The target is an HPt domain-containing protein from Spirosoma.

Target sequence: MTNVARELRVTGAGGGDPTERYQLLDIQFLTELYGDDKEYAACMLETFVDSVLPEFAVIHEQIQAQRWADVHPAIHKLRPTVLMVGLTHLEASLILLESLLFKQDQADRINAIWQDFYTTLQSQHPLLEAEWQRYLTTPNL

Starting minibinder: MTLSREEKEELFKKAKEYHDELIEILSERKKKDPLNAKRLKLYREFAQNVFELLKELYEKGVSDSKRFLKLVKRMKRAAERFKKRYR

Modelled complex:
């Protein structure tokens, strides 16, 4: 047993680290972004869920039709959107997608990355809502 | 629920007022609070994207009146919260 392990055991924090309660949400980023303003955070999540998420289906159709001139500005706008709801792990995919949209003959790569992004977000939606509810009702550390 | 063209036009004018007020509040706060400038910039970018979405829905006519109305209500809530929060 290491000295560090003994010291942590004395603190009595038996696996209750709030950051360990979240698989999807970047809680550190959300806390830096909203502070204690949980009412504004709730407004942003509600806007994301009921007004912004439906646009992802439109973007999906634009990519399938290879309407790149419409896709590029739509992808560019997604970065602040996913960050506002704490999905920072999706930012790299959006940066990559935007860079590919400046190049020619990248349709297969764009489709593959977008399909993974879109499918992942759709599958994660119930967990996202649960983690957001927990965040909104749990005091910050 | 179905909004008339005239009702949509009036709601869009109100939403533009909410949007302009929100942007002004965020811009003034950014000047007063440079340590949070990146956070306030992100707020402004998101608000701008939401308003651009509303403009697109408005220009496409009445085809999605329920979503249009929800978005106007969210924009009103956001403006009111920042006015209360920052002045």

All structures and outcomes here are computed predictions of the interface, not measurements.

Consider Glu45→Val. The binder's predicted affinity is neither raised nor lowered. Glu45, on helix 2, forms a salt bridge with target Arg79 and rests against target Pro80. Valine keeps only the proline contact, which suggests the salt bridge is dispensable. The starting design remains the running best.

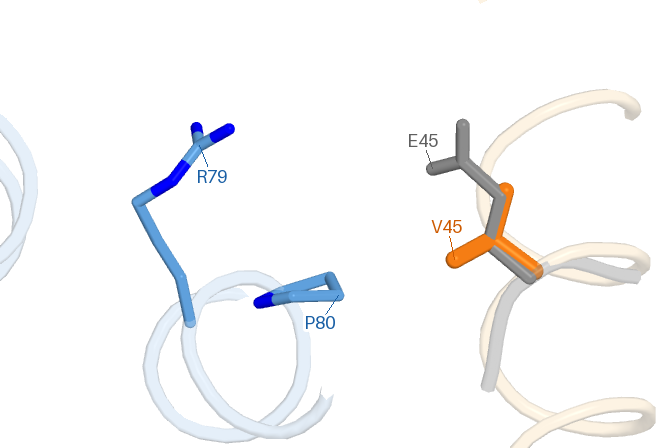
Glu45→Val beside target Arg79 and Pro80, with the old side chain gray, the new one orange and target residues blue. These views use one predicted model apiece and draw its polar contacts as dashes; the text goes by what most predictions agree on, which may be fewer bonds.

Here Phe46→Leu lowers predicted binding. The helix 2 phenylalanine lies against target Met44, Thr47, Thr81 and Met84, whereas leucine reaches only Leu33 and Met84. Binder Leu42 and Tyr43 also lose touch with that methionine. In this setting, the smaller side chain seems to fill the largely nonpolar patch less well.

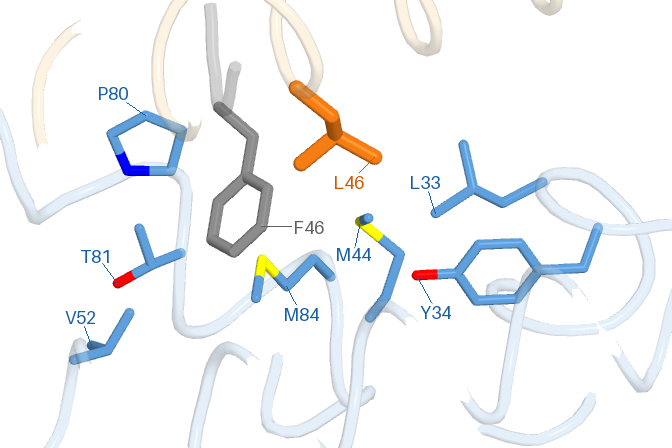
Phe46→Leu among target Leu33, Met44, Thr81 and Met84.

Under Phe46→Leu + Arg74→Glu, the modelled interface becomes weaker. Leu46 again gives up the phenylalanine's broader reach. On helix 3, Arg74 loses its salt bridges to target Glu46 and Asp50, and the binder shifts, leaving Glu74 against target Tyr40 and Met44. An acid is plausibly a poor match for that acidic surface, but the leucine already hurts alone, so the glutamate's share is uncertain.

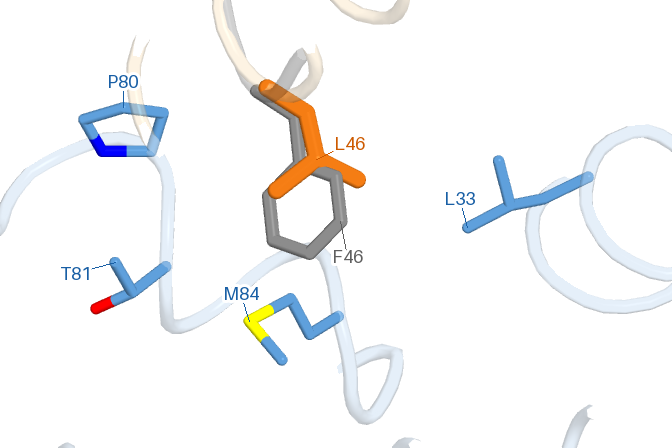
Phe46→Leu near target Leu33, Pro80, Thr81 and Met84, with the old binder overlaid on the new pose.

Grafting Val50→Ile onto the running best leaves its predicted grip on the target unchanged. Val50, on helix 2, only grazes target Thr47. The larger isoleucine makes proper contact, but apparently too little to matter, and valine stays.

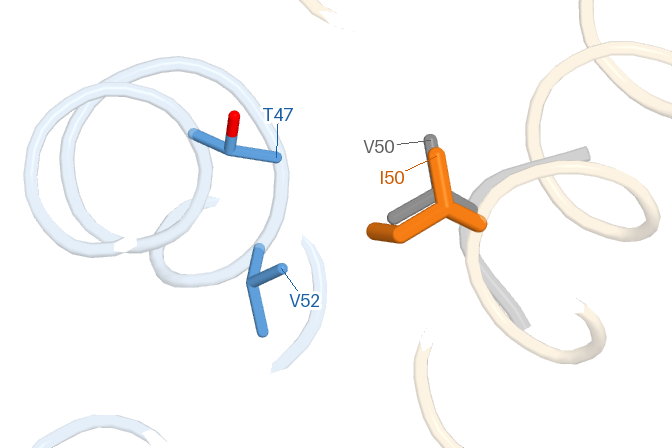
Val50→Ile next to target Thr47 and Val52.

The Phe82→Tyr replacement reduces computed affinity. Either ring sits against target Tyr40 from helix 3, so the contacts don't explain the loss. The added hydroxyl may pay a price for shedding water without finding a partner.

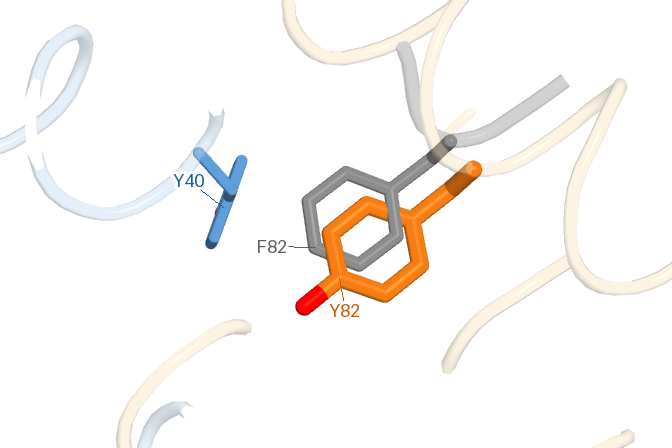
Phe82→Tyr beside target Tyr40.

The binder bearing Lys73→Arg is predicted to stick better than the running best. Neither side chain holds a steady target contact from this helix 3 position, although binder Arg77 now meets target Cys43. The benefit may be indirect, and its cause is unclear. Arg73 is carried forward.

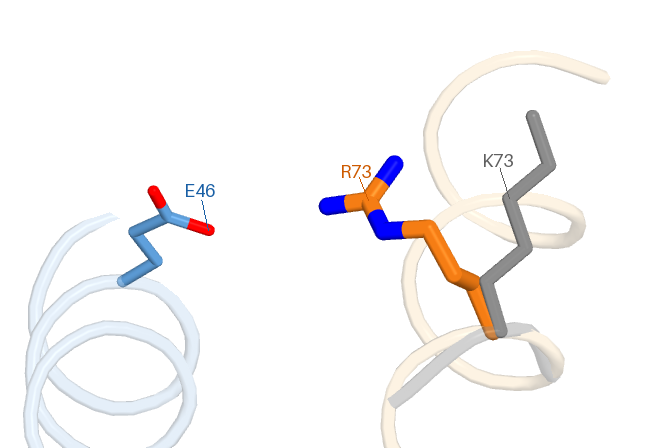
Lys73→Arg near target Glu46, with the old binder overlaid on the new pose.

Consider Arg39→Tyr + Arg77→Lys. Predicted affinity falls relative to the running best. On helix 2, tyrosine keeps Arg39's contacts with target Glu32 and Leu33, adds Phe29, and hydrogen-bonds to Glu32 in place of the arginine's bond to its backbone. On helix 3, Lys77 still touches target Cys43 but lacks Arg77's salt bridges to Asp37 and Glu39. Those lost charge pairs could be the cause, though neither replacement is tested alone.

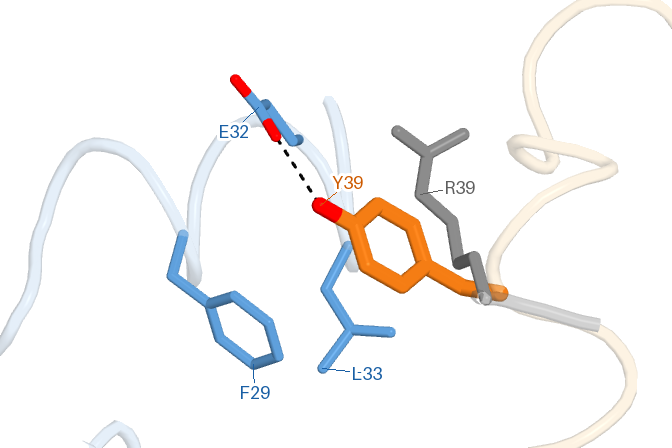
Arg39→Tyr alongside target Phe29, Glu32 and Leu33.

Here Arg74→His raises predicted binding. Histidine gives up the salt bridges to target Glu46 and Asp50, but keeps the contact with Cys43 and the hydrogen bond to Thr47, and adds Met44. Binder Ala78 also settles against target Tyr40. A compact ring that can both pack and hydrogen-bond seems to suit this spot better than a long, charged chain. His74 joins Arg73 in the running best.

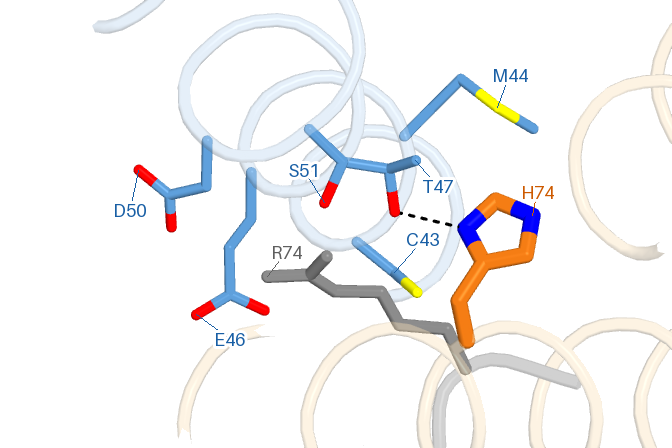
Arg74→His among target Cys43, Met44, Glu46, Thr47 and Asp50.

Under Glu52→Asp, the modelled interface becomes neither stronger nor weaker. Both acids form a salt bridge from helix 2 to target Lys77, whose flexible side chain can presumably accommodate the shorter partner. Glu52 stays.

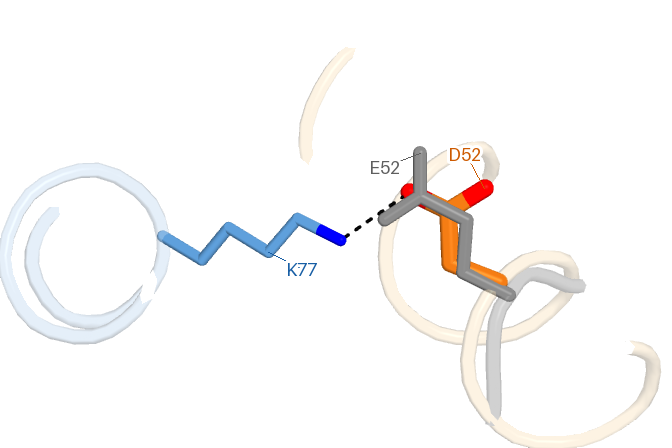
Glu52→Asp beside target Lys77.

Grafting Arg85→Lys onto the running best leaves its computed grip as it was. Arg85, near the end of helix 3, pairs with target Asp37 in the starting model, but has no lasting contact in the running best. Neither does lysine, so this mutant likely changes little at the interface and is not kept.

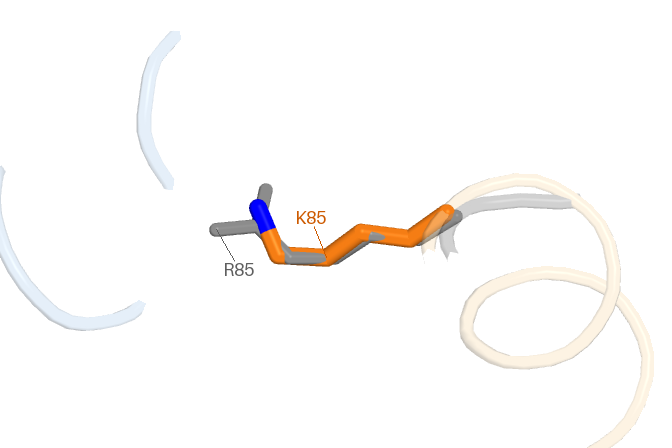
Arg85→Lys, with no target residue close enough to be drawn.

The His74→Asn + Lys84→Arg combination reduces predicted affinity. Asparagine only brushes the target, losing the histidine's close fit against Cys43, Met44 and Thr47 and its hydrogen bond to the threonine. Further along helix 3, Arg84 gains a salt bridge to target Glu39 where lysine had no steady partner. Losing the ring is the likelier problem, although the two effects aren't separated.

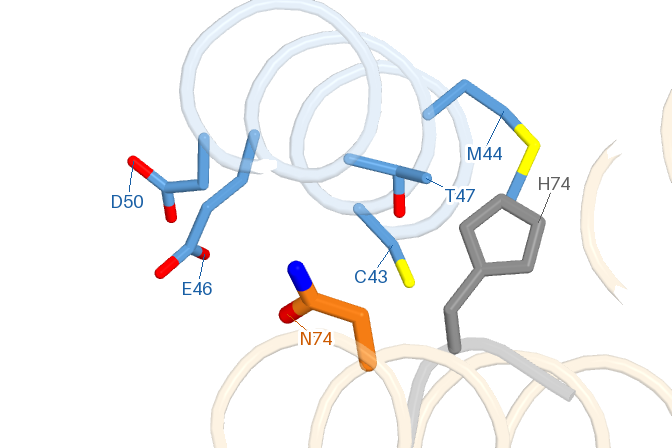
His74→Asn near target Cys43, Met44, Glu46, Thr47 and Asp50.

The binder bearing Phe46→Leu + Asn49→Val is expected to stick better than the running best. Leu46 keeps target Met44 and Met84 and trades Thr81 for Pro80. One helical turn away, Val49 gives up the asparagine's hydrogen bond to the backbone of target Lys77, but still touches that residue and picks up Thr81. Binder Glu56 also gains a salt bridge to the same lysine.

Valine may cover the surface that leucine vacates, which would explain why a previously harmful replacement works here. However, valine is not tested alone and the binder now also carries Arg73 and His74, so the credit goes to the pair in this background. Both are carried forward.

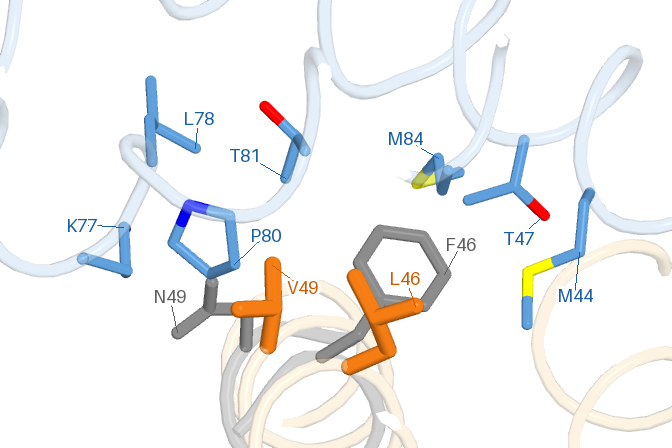
Phe46→Leu + Asn49→Val against target Met44, Lys77, Pro80, Thr81 and Met84.

Consider Ala78→Gly. Predicted affinity stays level. In the current model this helix 3 alanine only skims target Tyr40, as does glycine, so the methyl group seems to add little to the interface. Ala78 stays.

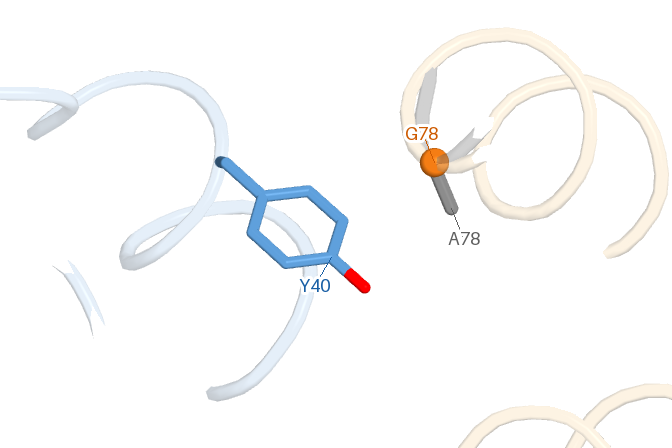
Ala78→Gly near target Tyr40.

Here Glu56→His keeps predicted binding steady. Glu56, on helix 2, pairs with target Lys77 but also sits close to the like-charged target Glu55. Histidine engages neither, so losing an attraction and a repulsion together may roughly cancel. The mutant is not kept.

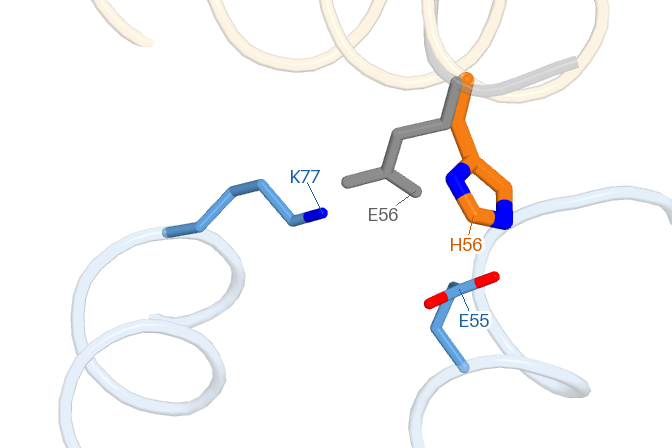
Glu56→His near target Glu55 and Lys77.

Under Leu53→Phe, the computed interface is about as strong as before. From helix 2, leucine touches only target Glu55, while phenylalanine also reaches Thr47, Ser51, Val52 and Leu78. There is evidently room for a ring, but covering this partly polar surface brings no clear gain, and the contacts don't say why. Leu53 stays.

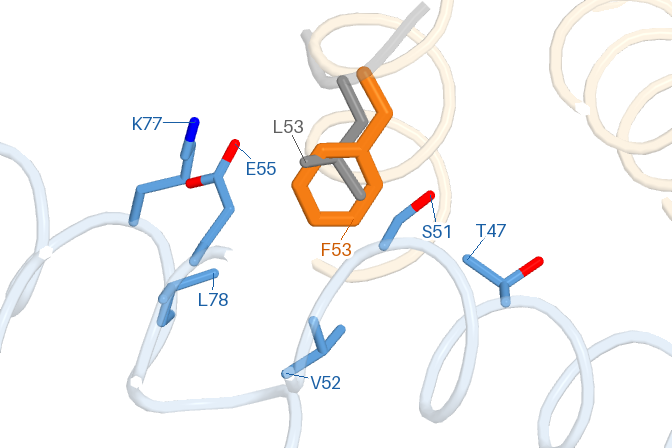
Leu53→Phe among target Thr47, Ser51, Val52, Glu55 and Leu78.

Grafting Tyr43→Met onto the running best makes no real difference to its predicted grip. The helix 2 tyrosine leans on target Leu33 and hydrogen-bonds to its backbone. Methionine loses that bond but touches both Leu33 and target Tyr40, so nonpolar contact may be enough here. Tyr43 stays.

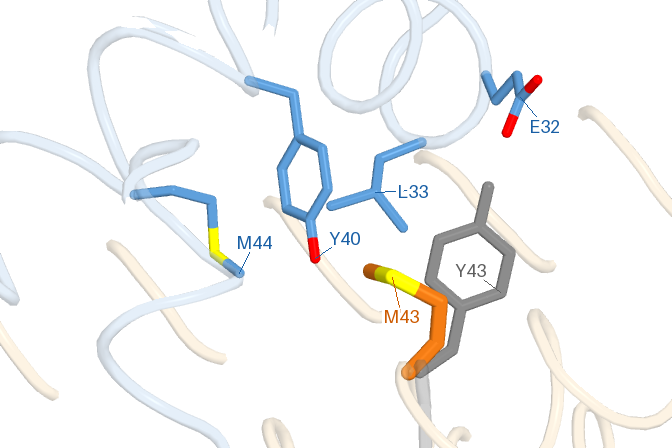
Tyr43→Met beside target Leu33 and Tyr40.

The Tyr43→Met + Arg81→His combination is neutral for predicted affinity. Met43 behaves as it does alone. On helix 3, Arg81 hydrogen-bonds to the backbone of target Leu33 and Tyr34, lies against Tyr40 and forms a salt bridge with Asp37. Histidine instead hydrogen-bonds to Asp37 and touches both tyrosines, while binder Arg85 takes up backbone bonds to target Glu32 and Leu33. Since methionine alone is neutral, this rearrangement looks like an even trade. Neither replacement is kept.

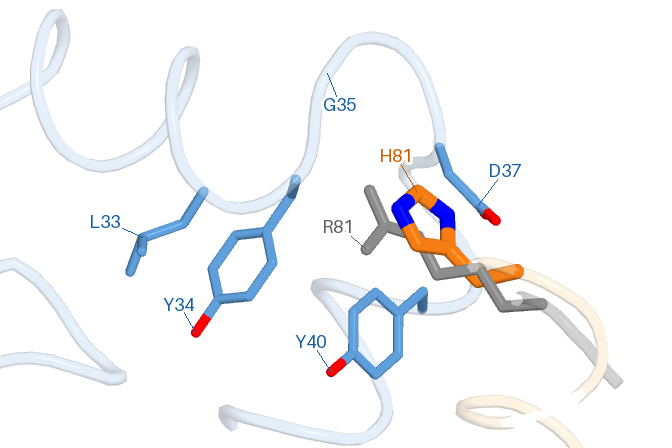
Arg81→His near target Leu33, Tyr34, Asp37 and Tyr40.

The overall best carries Phe46→Leu + Asn49→Val + Lys73→Arg + Arg74→His. It is predicted to bind far better than the starting design, with a confidently modelled interface.

Final sequence: MTLSREEKEELFKKAKEYHDELIEILSERKKKDPLNAKRLKLYRELAQVVFELLKELYEKGVSDSKRFLKLVRHMKRAAERFKKRYR

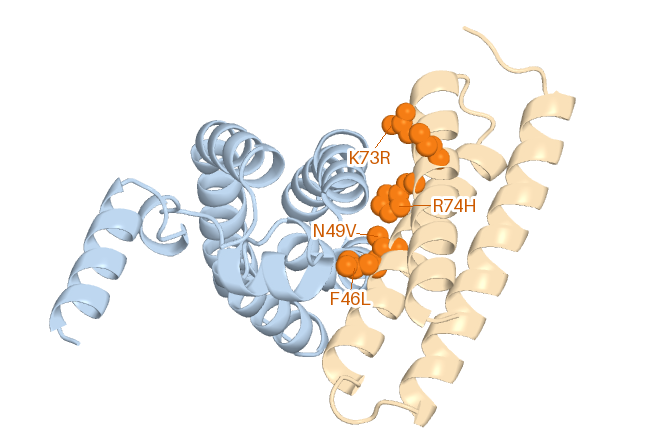
The final complex, with the target pale blue, the binder pale orange and the side chains that differ from the start as orange spheres.

For this target, the predictions favor a nonpolar face on binder helix 2. Leu42 covers target Phe29, Leu33 and Leu83, while tyrosine or methionine at 43 rests on Leu33. Leu46 and Val49 together cover target Met44, Lys77, Pro80, Thr81 and Met84.

On helix 3, they favor histidine at 74 against target Cys43, Met44 and Thr47, and phenylalanine at 82 against target Tyr40. Basic side chains line the target's acidic patch: in the final model, binder Lys70 pairs with Asp50, Arg73 with Glu46, Arg77 with Glu39 and Arg81 with Asp37. Individual salt bridges are often expendable, though, and binder positions 45, 50, 52, 53, 56, 78 and 85 tolerate the replacements tried without gaining from them.

The predictions argue against tyrosine at 82 and against leucine at 46 without its accompanying changes. Glutamate or asparagine at 74, and Tyr39 with Lys77, also look best avoided, although that evidence comes only from double mutants.